Engineer: This site sets aromatic and aliphatic side chains beside polar and positively charged ones, so a binder has to cover greasy surface without leaving polar groups stranded. The target is a pectin acetylesterase from flowering plants (Mesangiospermae), and the binder is a 69-residue minibinder.

Target sequence: MGCNHHRSLPERPCESRKGCSAGGLATFFHCDDLEERLRGTAMVKCMSDAGFFLDVDDISGRNTVRSFFNGVVDFQGVQKNLNKNCSDSTVKSYQCFFPQYALRSIRAPYFILNSAYDVYQFFQNFVPRSSDPRGQWSRCKVALSACNSSQIATLQGLRSAMLMALKPFEGESKVGMFINSCFSHCQSESQDTWFAPNSPRLHDKTIAKLVGDWFFERGAAQEVDCPYPCDSTCHNIIPF

Starting binder: MSKKKILVVVFFRDLSIVDMIVKEGEPTKFTNKGKTYTVVVEDDEGTVTDADGNNLTDSEVSVYTFPLD

The two are predicted to dock like this:
Amino acid sequence: MGCNHHRSLPERPCESRKGCSAGGLATFFHCDDLEERLRGTAMVKCMSDAGFFLDVDDISGRNTVRSFFNGVVDFQGVQKNLNKNCSDSTVKSYQCFFPQYALRSIRAPYFILNSAYDVYQFFQNFVPRSSDPRGQWSRCKVALSACNSSQIATLQGLRSAMLMALKPFEGESKVGMFINSCFSHCQSESQDTWFAPNSPRLHDKTIAKLVGDWFFERGAAQEVDCPYPCDSTCHNIIPF
Amino acid sequence: MSKKKILVVVFFRDLSIVDMIVKEGEPTKFTNKGKTYTVVVEDDEGTVTDADGNNLTDSEVSVYTFPLD
Repeated sequence: MGCNHHRSLPERPCESRKGCSAGGLATFFHCDDLEERLRGTAMVKCMSDAGFFLDVDDISGRNTVRSFFNGVVDFQGVQKNLNKNCSDSTVKSYQCFFPQYALRSIRAPYFILNSAYDVYQFFQNFVPRSSDPRGQWSRCKVALSACNSSQIATLQGLRSAMLMALKPFEGESKVGMFINSCFSHCQSESQDTWFAPNSPRLHDKTIAKLVGDWFFERGAAQEVDCPYPCDSTCHNIIPF
Repeated sequence: MSKKKILVVVFFRDLSIVDMIVKEGEPTKFTNKGKTYTVVVEDDEGTVTDADGNNLTDSEVSVYTFPLD
């Protein structure tokens, strides 16, 4: 049963500009609502780019990502869906703003495109300036080669947390994954990340190739990168 | 005198990132999601103002600078 007429990611909001970061979160959670309306009429598949924001404490033990989410994902419709499809006796309603807890409740096939070391989460949620008042991370944020071994181990915690959250979905044909060990954000917003000769690659597969394999059901469509440093194909935002 | 070039990365609370290369001391306009802003870098510190002149630095945005010269 192919998906021949409903690549209806909601009006292509998440394919390039509309499907990343906050838009990826919104599309990801509204996808089930669209799937429900079109059930029996069309197959709905969804994609999130840079929207897999982890519910992690920052380096000082505070959870700054929740305060960012209060300002970004304050949609009444999203909140209703999250409460109905996600929260139960084991998952609190605030956790349902995070894909790592919501993912298990999503019926539609979905593709997760994310950097393992997303620059927004690194700089704003994990090591915000307010949690580093002595500036111990200032050199590391300027050049990754200036990060000491303890700081690199701490950054690996972001990757480990993401992979732990995705582990239950390994091998599921409806879940696609392109998780590269880069320091980027919104990799799908540029034609240079989809079709250029220097596009990011995992095991010789571009983002476009893997998304296509997942969408058209051409076999396994889950690729996860080795830990930093290992990937020479990254298009990092900051020239570390 | 020749102004040094600086990469500026602006983090917005809506989870978006805007980056650009600017010359130190030179106001540079940029847009994010249809709104216009101005960034100025002096002494390696970036200040971002909105179209009304309100300073958004360290309240609505976080600004990082990376000298390129």

Analyst: Every structure and outcome here is a model's prediction, not an observation. Mutations are always in the binder, and each variant is built on and compared with the incumbent, the best design so far.

Engineer: Take p.Phe11His with p.Ile17Phe. Phe11, on the binder's first strand, lies against target Val119, Tyr120, Phe123 and Gln124. Ile17, on the second, meets target Val119, Tyr120 and His185.

Analyst: The pair is strongly disfavored by the calculation, which finds no reliable placement for the binder. Histidine may be too polar for that patch, or phenylalanine too bulky at 17.

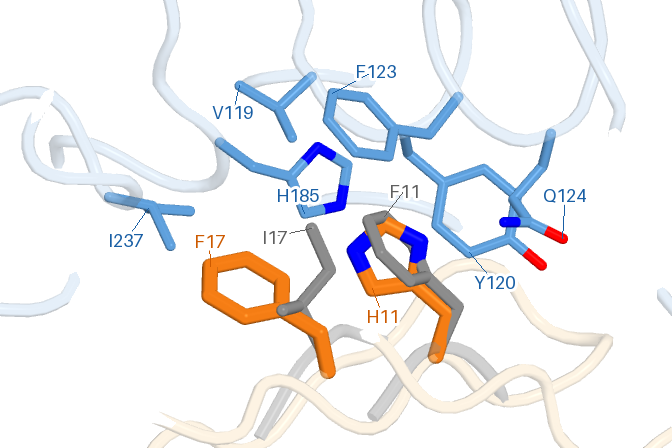
Mutations p.Phe11His and p.Ile17Phe overlaid on the incumbent's pose near target Tyr120 and His185, with old side chains gray, new ones orange and target residues blue. In every panel, a dashed line is a polar contact in that particular model; the discussion ignores those that don't recur across predictions.

Engineer: What about p.Phe11Met, p.Asp14Gln and p.Tyr64Phe? Besides Phe11, that replaces loop residue Asp14, which grazes target Ser21 and Ala22, and Tyr64 on strand six, which contacts target Phe123 and Arg129 and hydrogen-bonds to Lys141.

Analyst: The calculation strongly disfavors them, and the docking is uncertain. Losing the ring at 11 or the hydroxyl at 64 could each matter.

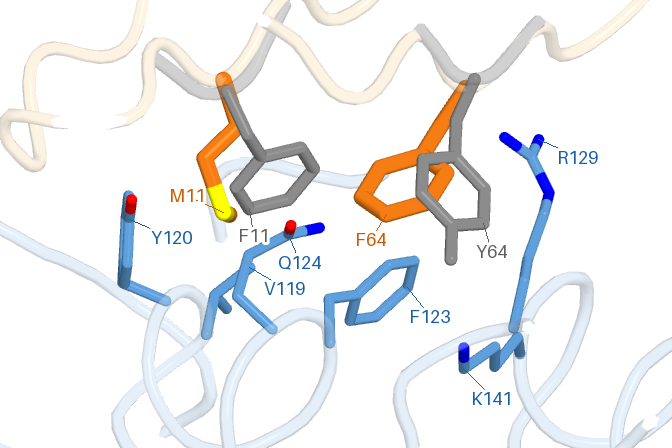
Mutations p.Phe11Met and p.Tyr64Phe overlaid on the incumbent's pose, with target Tyr120, Phe123 and Lys141.

Engineer: And p.Phe11Asn with p.Asp14Glu, changing the ring beside target Tyr120 and the acid near target Ala22?

Analyst: Strongly disfavored, with no dependable structure. I suspect the small, polar asparagine covers the hydrophobic patch poorly, though the longer acid may contribute.

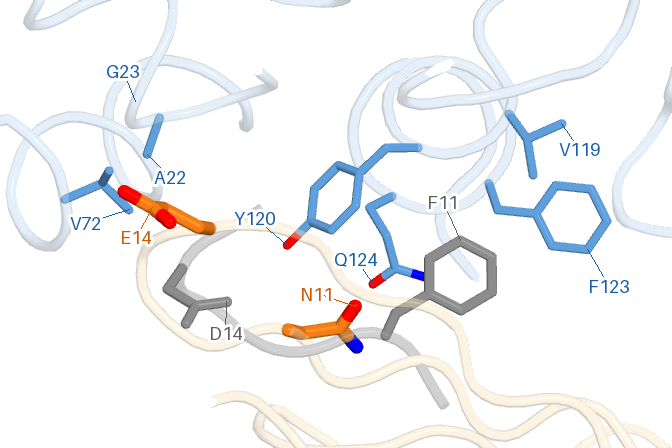
Mutations p.Phe11Asn and p.Asp14Glu overlaid on the incumbent's pose, with target Ala22, Tyr120 and Phe123.

Engineer: Consider p.Tyr64Val and p.Phe66Val. Tyr64 reaches target Phe123, Arg129 and Lys141, while Phe66, on the same strand, rests against target Val142 and Ile238.

Analyst: This variant is heavily disfavored and yields no trustworthy complex. Valine suits a strand, but two short side chains probably cannot span the gap to the target.

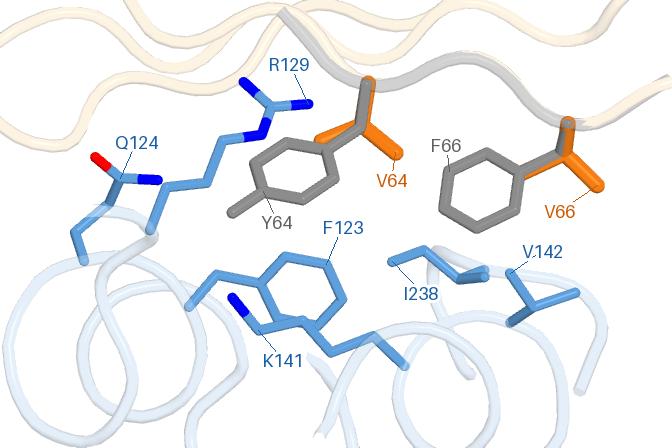
Mutations p.Tyr64Val and p.Phe66Val overlaid on the incumbent's pose, with target Phe123, Lys141 and Val142.

Engineer: How do p.Leu7Phe, p.Val9Ser and p.Asp14Glu fare? On the first strand, Leu7 contacts target Pro239 and Val9 brushes target Ile238. Asp14 lies near target Ala22.

Analyst: They are strongly disfavored by the calculation. Without a credible pose, contacts cannot identify the cause. Serine might weaken the strand, and Glu14 has now appeared in two disfavored variants.

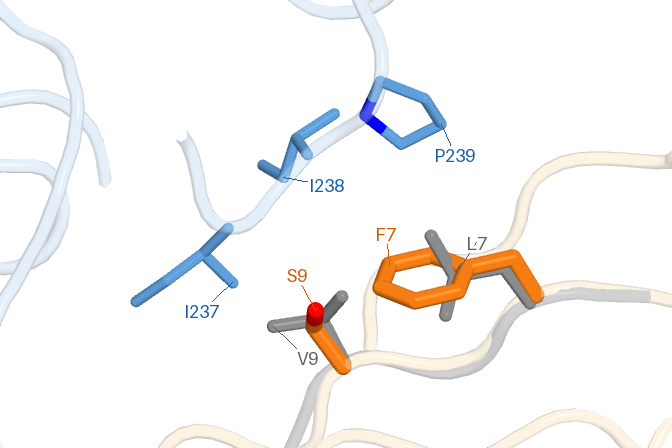
Mutations p.Leu7Phe and p.Val9Ser overlaid on the incumbent's pose, with target Ile237, Ile238 and Pro239.

Engineer: Then p.Val9Tyr with p.Ser16Asp? Val9 only skims target Ile238, as Ser16 on the second strand does target Ser21 and Tyr120.

Analyst: The calculation disfavors that. Tyr9 reaches target Ile237, Asp16 stays peripheral, and Tyr64 hydrogen-bonds to target Gln124 instead of Lys141. Leu7 loses target Pro239 and Phe66 loses target Ile238, so the larger ring may displace its neighbors.

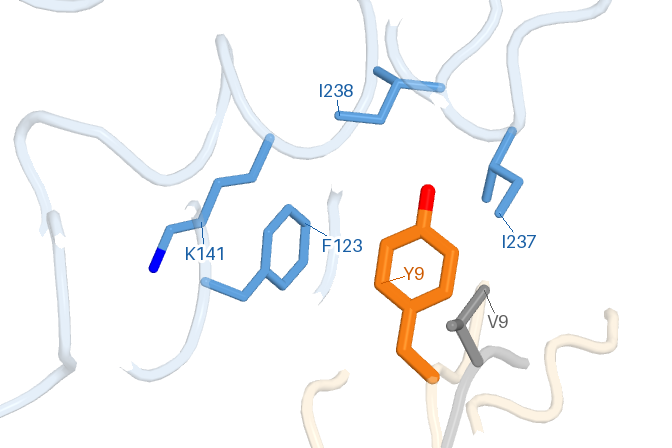
Mutation p.Val9Tyr, with target Lys141, Ile237 and Ile238.

Engineer: What does p.Tyr64Glu do alone, where the tyrosine touches target Phe123 and Arg129 and bonds to Lys141?

Analyst: It is strongly disfavored, leaving the binder's position unresolved. An acid looks complementary to arginine and lysine, but in this design it apparently cannot make up for the ring.

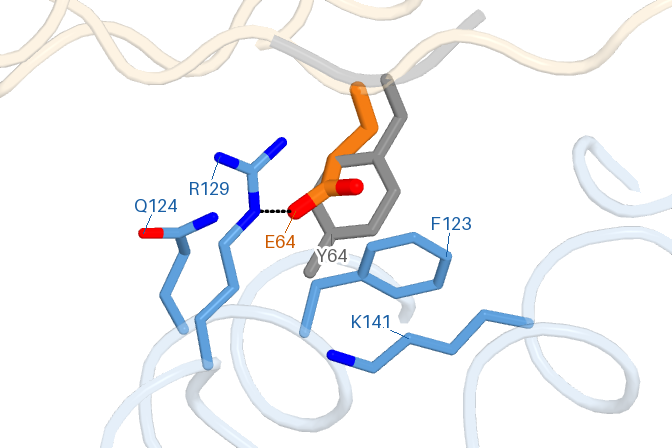
Mutation p.Tyr64Glu, with target Phe123, Arg129 and Lys141.

Engineer: Take p.Ile17Val with p.Lys33Arg. Ile17 meets target Val119, Tyr120 and His185, and Lys33, in a binder loop, has no lasting contact.

Analyst: These come out disfavored. Val17 keeps target Tyr120 and His185 but loses Val119, and Arg33 just brushes target Ala22. Phe66 takes over target Pro239 from Leu7. The smaller residue at 17 may fill its space less well.

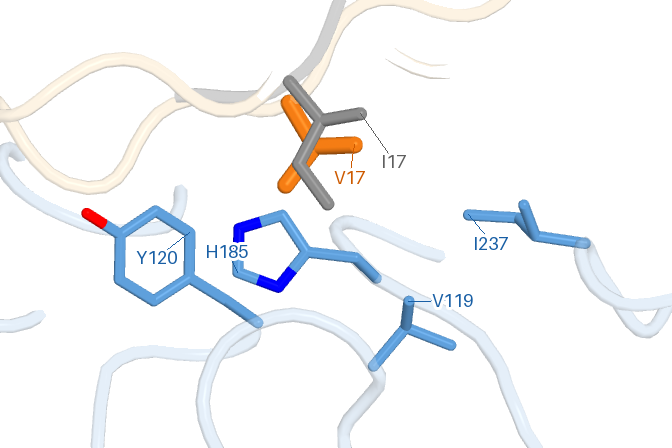
Mutation p.Ile17Val, with target Val119, Tyr120 and His185.

Engineer: And p.Phe11Tyr, p.Phe12Glu and p.Asp19Glu? Phe11 sits in its hydrophobic patch, Phe12 makes a backbone hydrogen bond to target Tyr120, and Asp19, on the second strand, touches target Ile237.

Analyst: The calculation strongly disfavors the trio and settles on no convincing arrangement. A hydroxyl or charge may be costly to bury near target Tyr120, but the effects cannot be separated.

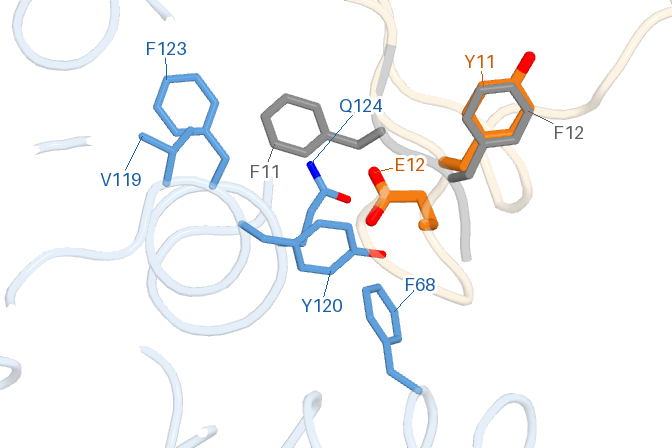
Mutations p.Phe11Tyr and p.Phe12Glu overlaid on the incumbent's pose, with target Phe68, Tyr120 and Phe123.

Engineer: What of p.Arg13His with p.Ile17Val? Loop residue Arg13 lightly touches target Phe68, Val72 and Tyr120, and Ile17 still meets target Val119, Tyr120 and His185.

Analyst: Disfavored, even though His13 settles against target Phe68 and Val72 and Phe66 gains target Pro239. Val17 again loses target Val119. Valine is common to both such variants, which casts suspicion on it without isolating it.

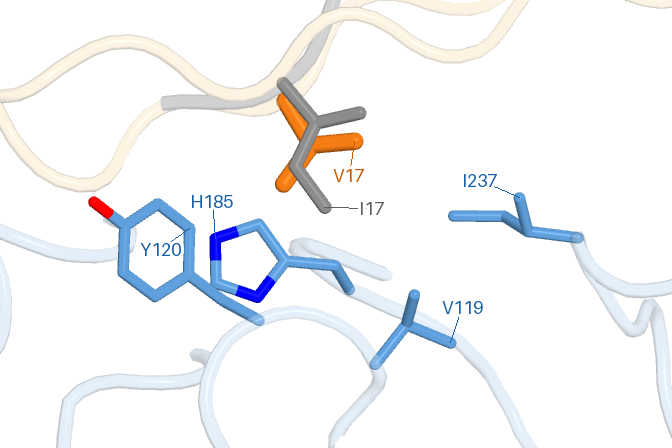
Mutation p.Ile17Val, with target Val119, Tyr120, His185 and Ile237.

Engineer: Suppose p.Tyr64Asp alone replaces the tyrosine beside target Phe123, Arg129 and Lys141.

Analyst: The calculation disfavors it. Asp64 keeps only target Arg129, and Phe66 shifts from target Ile238 toward Ser138 and Lys141. Leu7 loses target Pro239, and Phe11 loses target Val119. The short acid seems unable to support the surrounding packing.

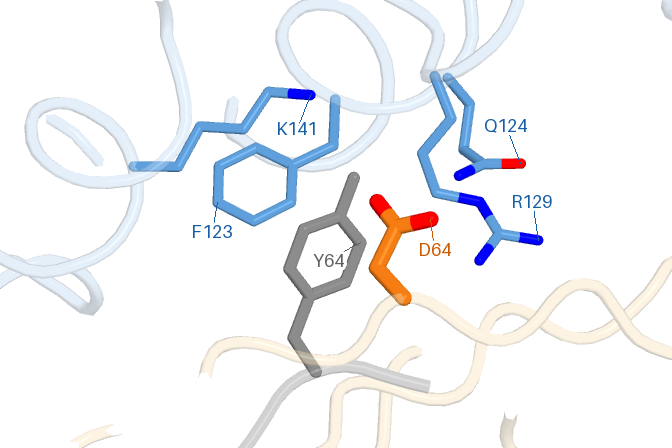
Mutation p.Tyr64Asp, with target Phe123, Arg129 and Lys141.

Engineer: How about p.Asp19Arg, where the aspartate leans against target Ile237?

Analyst: That is favored by the calculation and becomes the incumbent. Arg19 keeps the contact and adds a hydrogen bond to the backbone of target Ile237, while Arg13 gains packing against target Phe68. Arginine is long and can donate to a backbone carbonyl, which aspartate cannot, and that plausibly explains the gain.

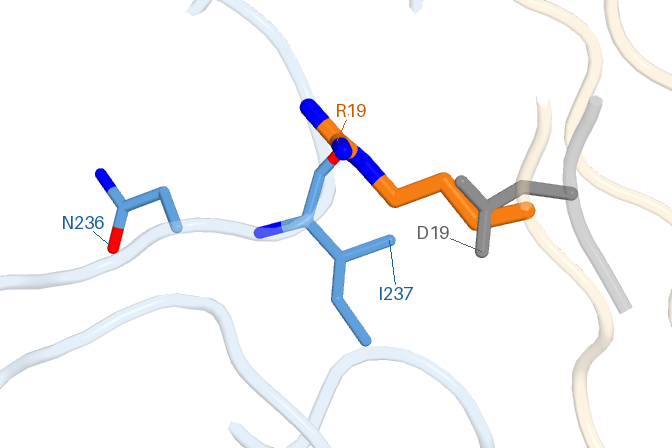
Mutation p.Asp19Arg, with target Asn236 and Ile237.

Engineer: And p.Arg19Tyr, replacing the arginine that touches and bonds to target Ile237?

Analyst: Strongly disfavored, with no reliable complex, so Arg19 stays. A rigid ring probably cannot follow the flexible arginine's path to that backbone.

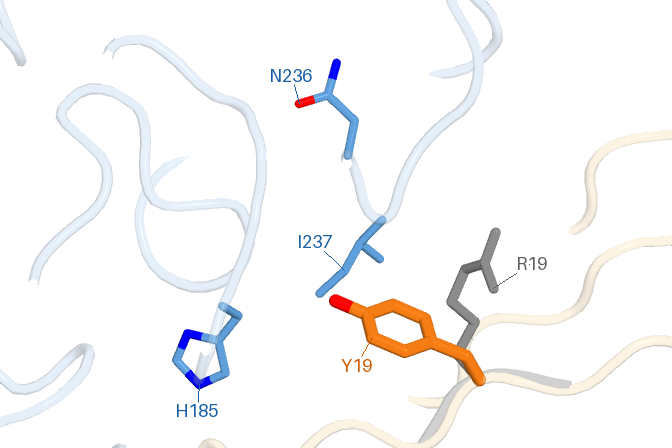
Mutation p.Arg19Tyr overlaid on the incumbent's pose, with target His185, Asn236 and Ile237.

Engineer: Consider p.Phe11Leu with p.Phe12Leu. Phe11 contacts target Val119, Tyr120, Phe123 and Gln124, and Phe12's backbone bonds to target Tyr120.

Analyst: The calculation disfavors the pair. Leu12 preserves the backbone bond, but Leu11 loses target Val119 and Phe66 loses target Phe123. Leucine retains the pose, yet may cover the patch less fully than phenylalanine.

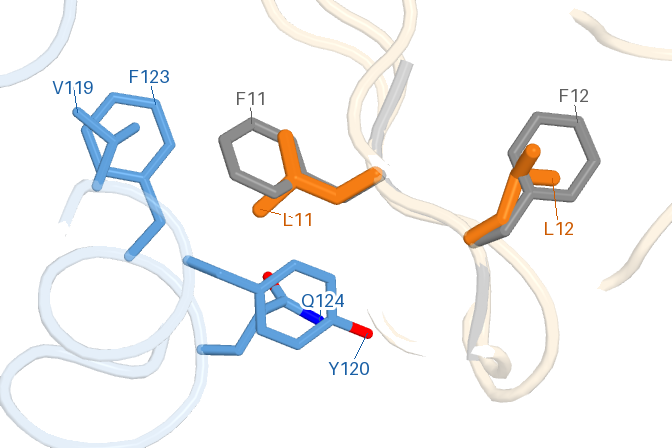
Mutations p.Phe11Leu and p.Phe12Leu, with target Val119, Tyr120 and Phe123.

Engineer: What about p.Leu7Phe with p.Leu68Ile? Leu7 contacts target Pro239, and the binder's Leu68, in its tail, has no steady partner.

Analyst: This variant is favored, and both mutations carry forward. Phe7 spreads across target Ile238, Pro239 and Phe240, which Ile68 grazes. Phe66 trades target Phe123 for Phe240, Val9 loses target Ile237, and Arg13 bonds to the backbone of target Phe68. Broader cover of the target's hydrophobic tail is a likely reason, though neither mutation is isolated. Phe7's earlier showing may therefore reflect its companions.

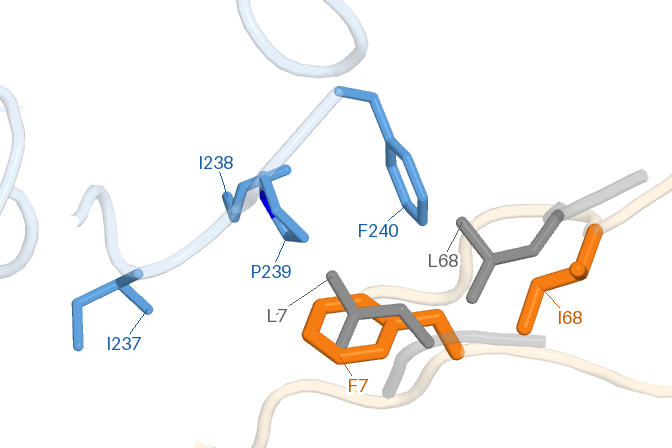
Mutations p.Leu7Phe and p.Leu68Ile, with target Ile238, Pro239 and Phe240.

Engineer: Take p.Phe7Ser, p.Arg19Ile and p.Val63Glu. Phe7 covers that tail, Arg19 now bonds to the backbone of target Asn236 and Ile237, and Val63, on strand six, makes a backbone bond to target Arg129.

Analyst: The calculation strongly disfavors them. Ser7 has no steady contact, Ile19 touches target Ile237 without the hydrogen bonds, and Glu63 keeps its backbone bond. Binder Arg13, Leu15 and Ser62 also lose hydrogen bonds. Those losses seem to outweigh new packing by Phe66 and a salt bridge from binder Asp58 to target Arg129.

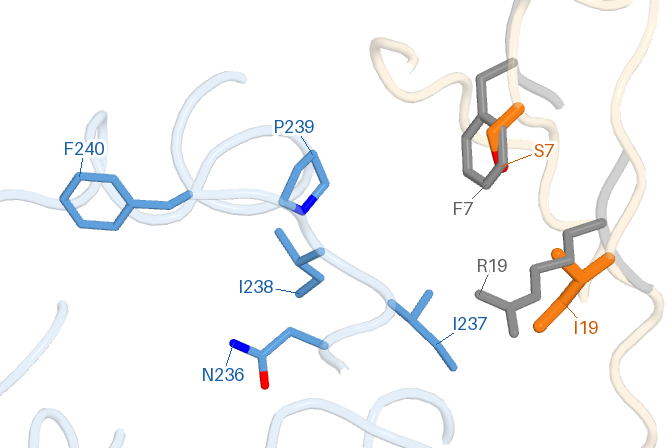
Mutations p.Phe7Ser and p.Arg19Ile, with target Asn236, Ile237, Pro239 and Phe240.

Engineer: How do p.Ile17Leu, p.Tyr64Glu and p.Phe66His fare? Ile17 now meets target Tyr120 and His185. Tyr64 contacts target Phe123 and Arg129 and bonds to Lys141, while Phe66 lies against target Val142, Ile238 and Phe240.

Analyst: Together they are favored by the calculation, and all enter the incumbent. Leu17 adds target Ile237. Glu64 keeps target Phe123 and Arg129, hydrogen-bonds to Gln124 and forms a salt bridge with Lys141. His66 bonds to target Ser138 and nestles against Lys141 and Val142.

Phe7 moves from target Ile238 and Phe240 to Phe123 and Val142, Val9 also reaches target Phe123, and Arg13 loses its backbone bond. Glu64 alone was strongly disfavored in the starting design. Perhaps it suits this one because Phe7 and Val9 supply the hydrophobic cover, but no mutation can take sole credit.

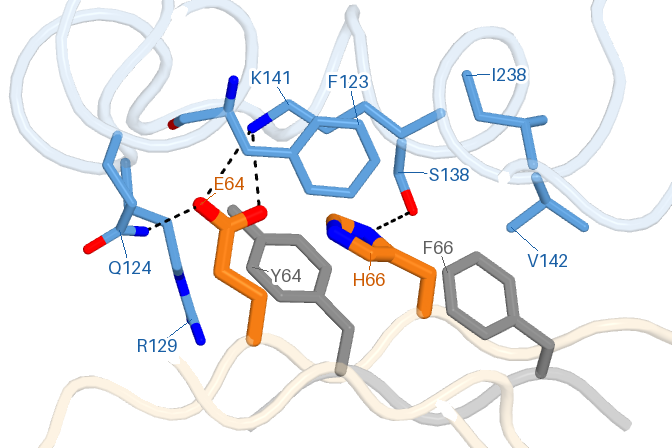
Mutations p.Tyr64Glu and p.Phe66His, with target Phe123, Gln124, Ser138 and Lys141.

Engineer: And p.Arg13Met with p.Leu15Pro? Arg13 rests against target Phe68. Leu15, on the second strand, makes backbone bonds to target Ser21 and His185 and contacts Ser21, Ala22, Leu25, Phe53, Phe68, Phe69 and Tyr120.

Analyst: They are disfavored. Pro15 keeps both bonds but loses target Leu25 and Phe69. Met13 only skims target Phe68, Val72, Phe75 and Tyr120, though Ile68 gains target Val142. Proline probably fills the pocket less deeply, and losing arginine may add to the cost.

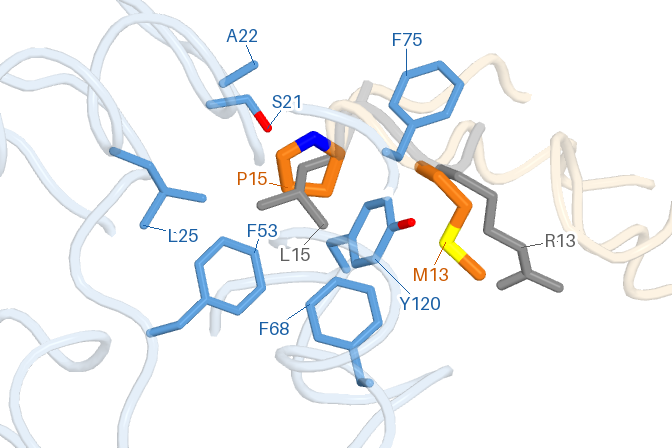
Mutations p.Leu15Pro and p.Arg13Met, with target Leu25, Phe53, Phe68 and Tyr120.

Engineer: Which design comes out best overall?

Analyst: The one carrying p.Leu7Phe, p.Ile17Leu, p.Asp19Arg, p.Tyr64Glu, p.Phe66His and p.Leu68Ile. The calculation strongly favors it over the start and is confident of its interface.

Final binder: MSKKKIFVVVFFRDLSLVRMIVKEGEPTKFTNKGKTYTVVVEDDEGTVTDADGNNLTDSEVSVETHPID

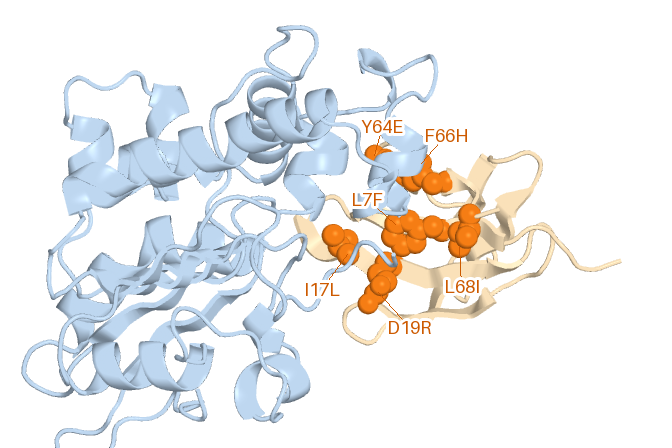
The final complex, with the target pale blue, the binder pale orange and side chains that differ from the start as orange spheres.

Engineer: So what does this target want from a binder?

Analyst: The predictions favor a hydrophobic center: binder Phe11 against target Tyr120 and Phe123, Leu15 in the pocket around target Leu25, Phe53 and Phe68, and Leu17 beside target His185. Binder Phe7 and Val9 extend that cover, and backbone bonds from binder positions 12, 14 and 15 help position it.

At the edges, they favor polar groups that reach a partner: binder Arg19 to the backbone of target Ile237 and, in the repacked design, Glu64 to target Lys141 and His66 to target Ser138. They weigh against replacing Phe11, shrinking 7, 15 or 17, putting tyrosine at 19, or placing an acid at 64 without changes around it. Much of this rests on combined mutations, so it applies most safely to the set as a whole.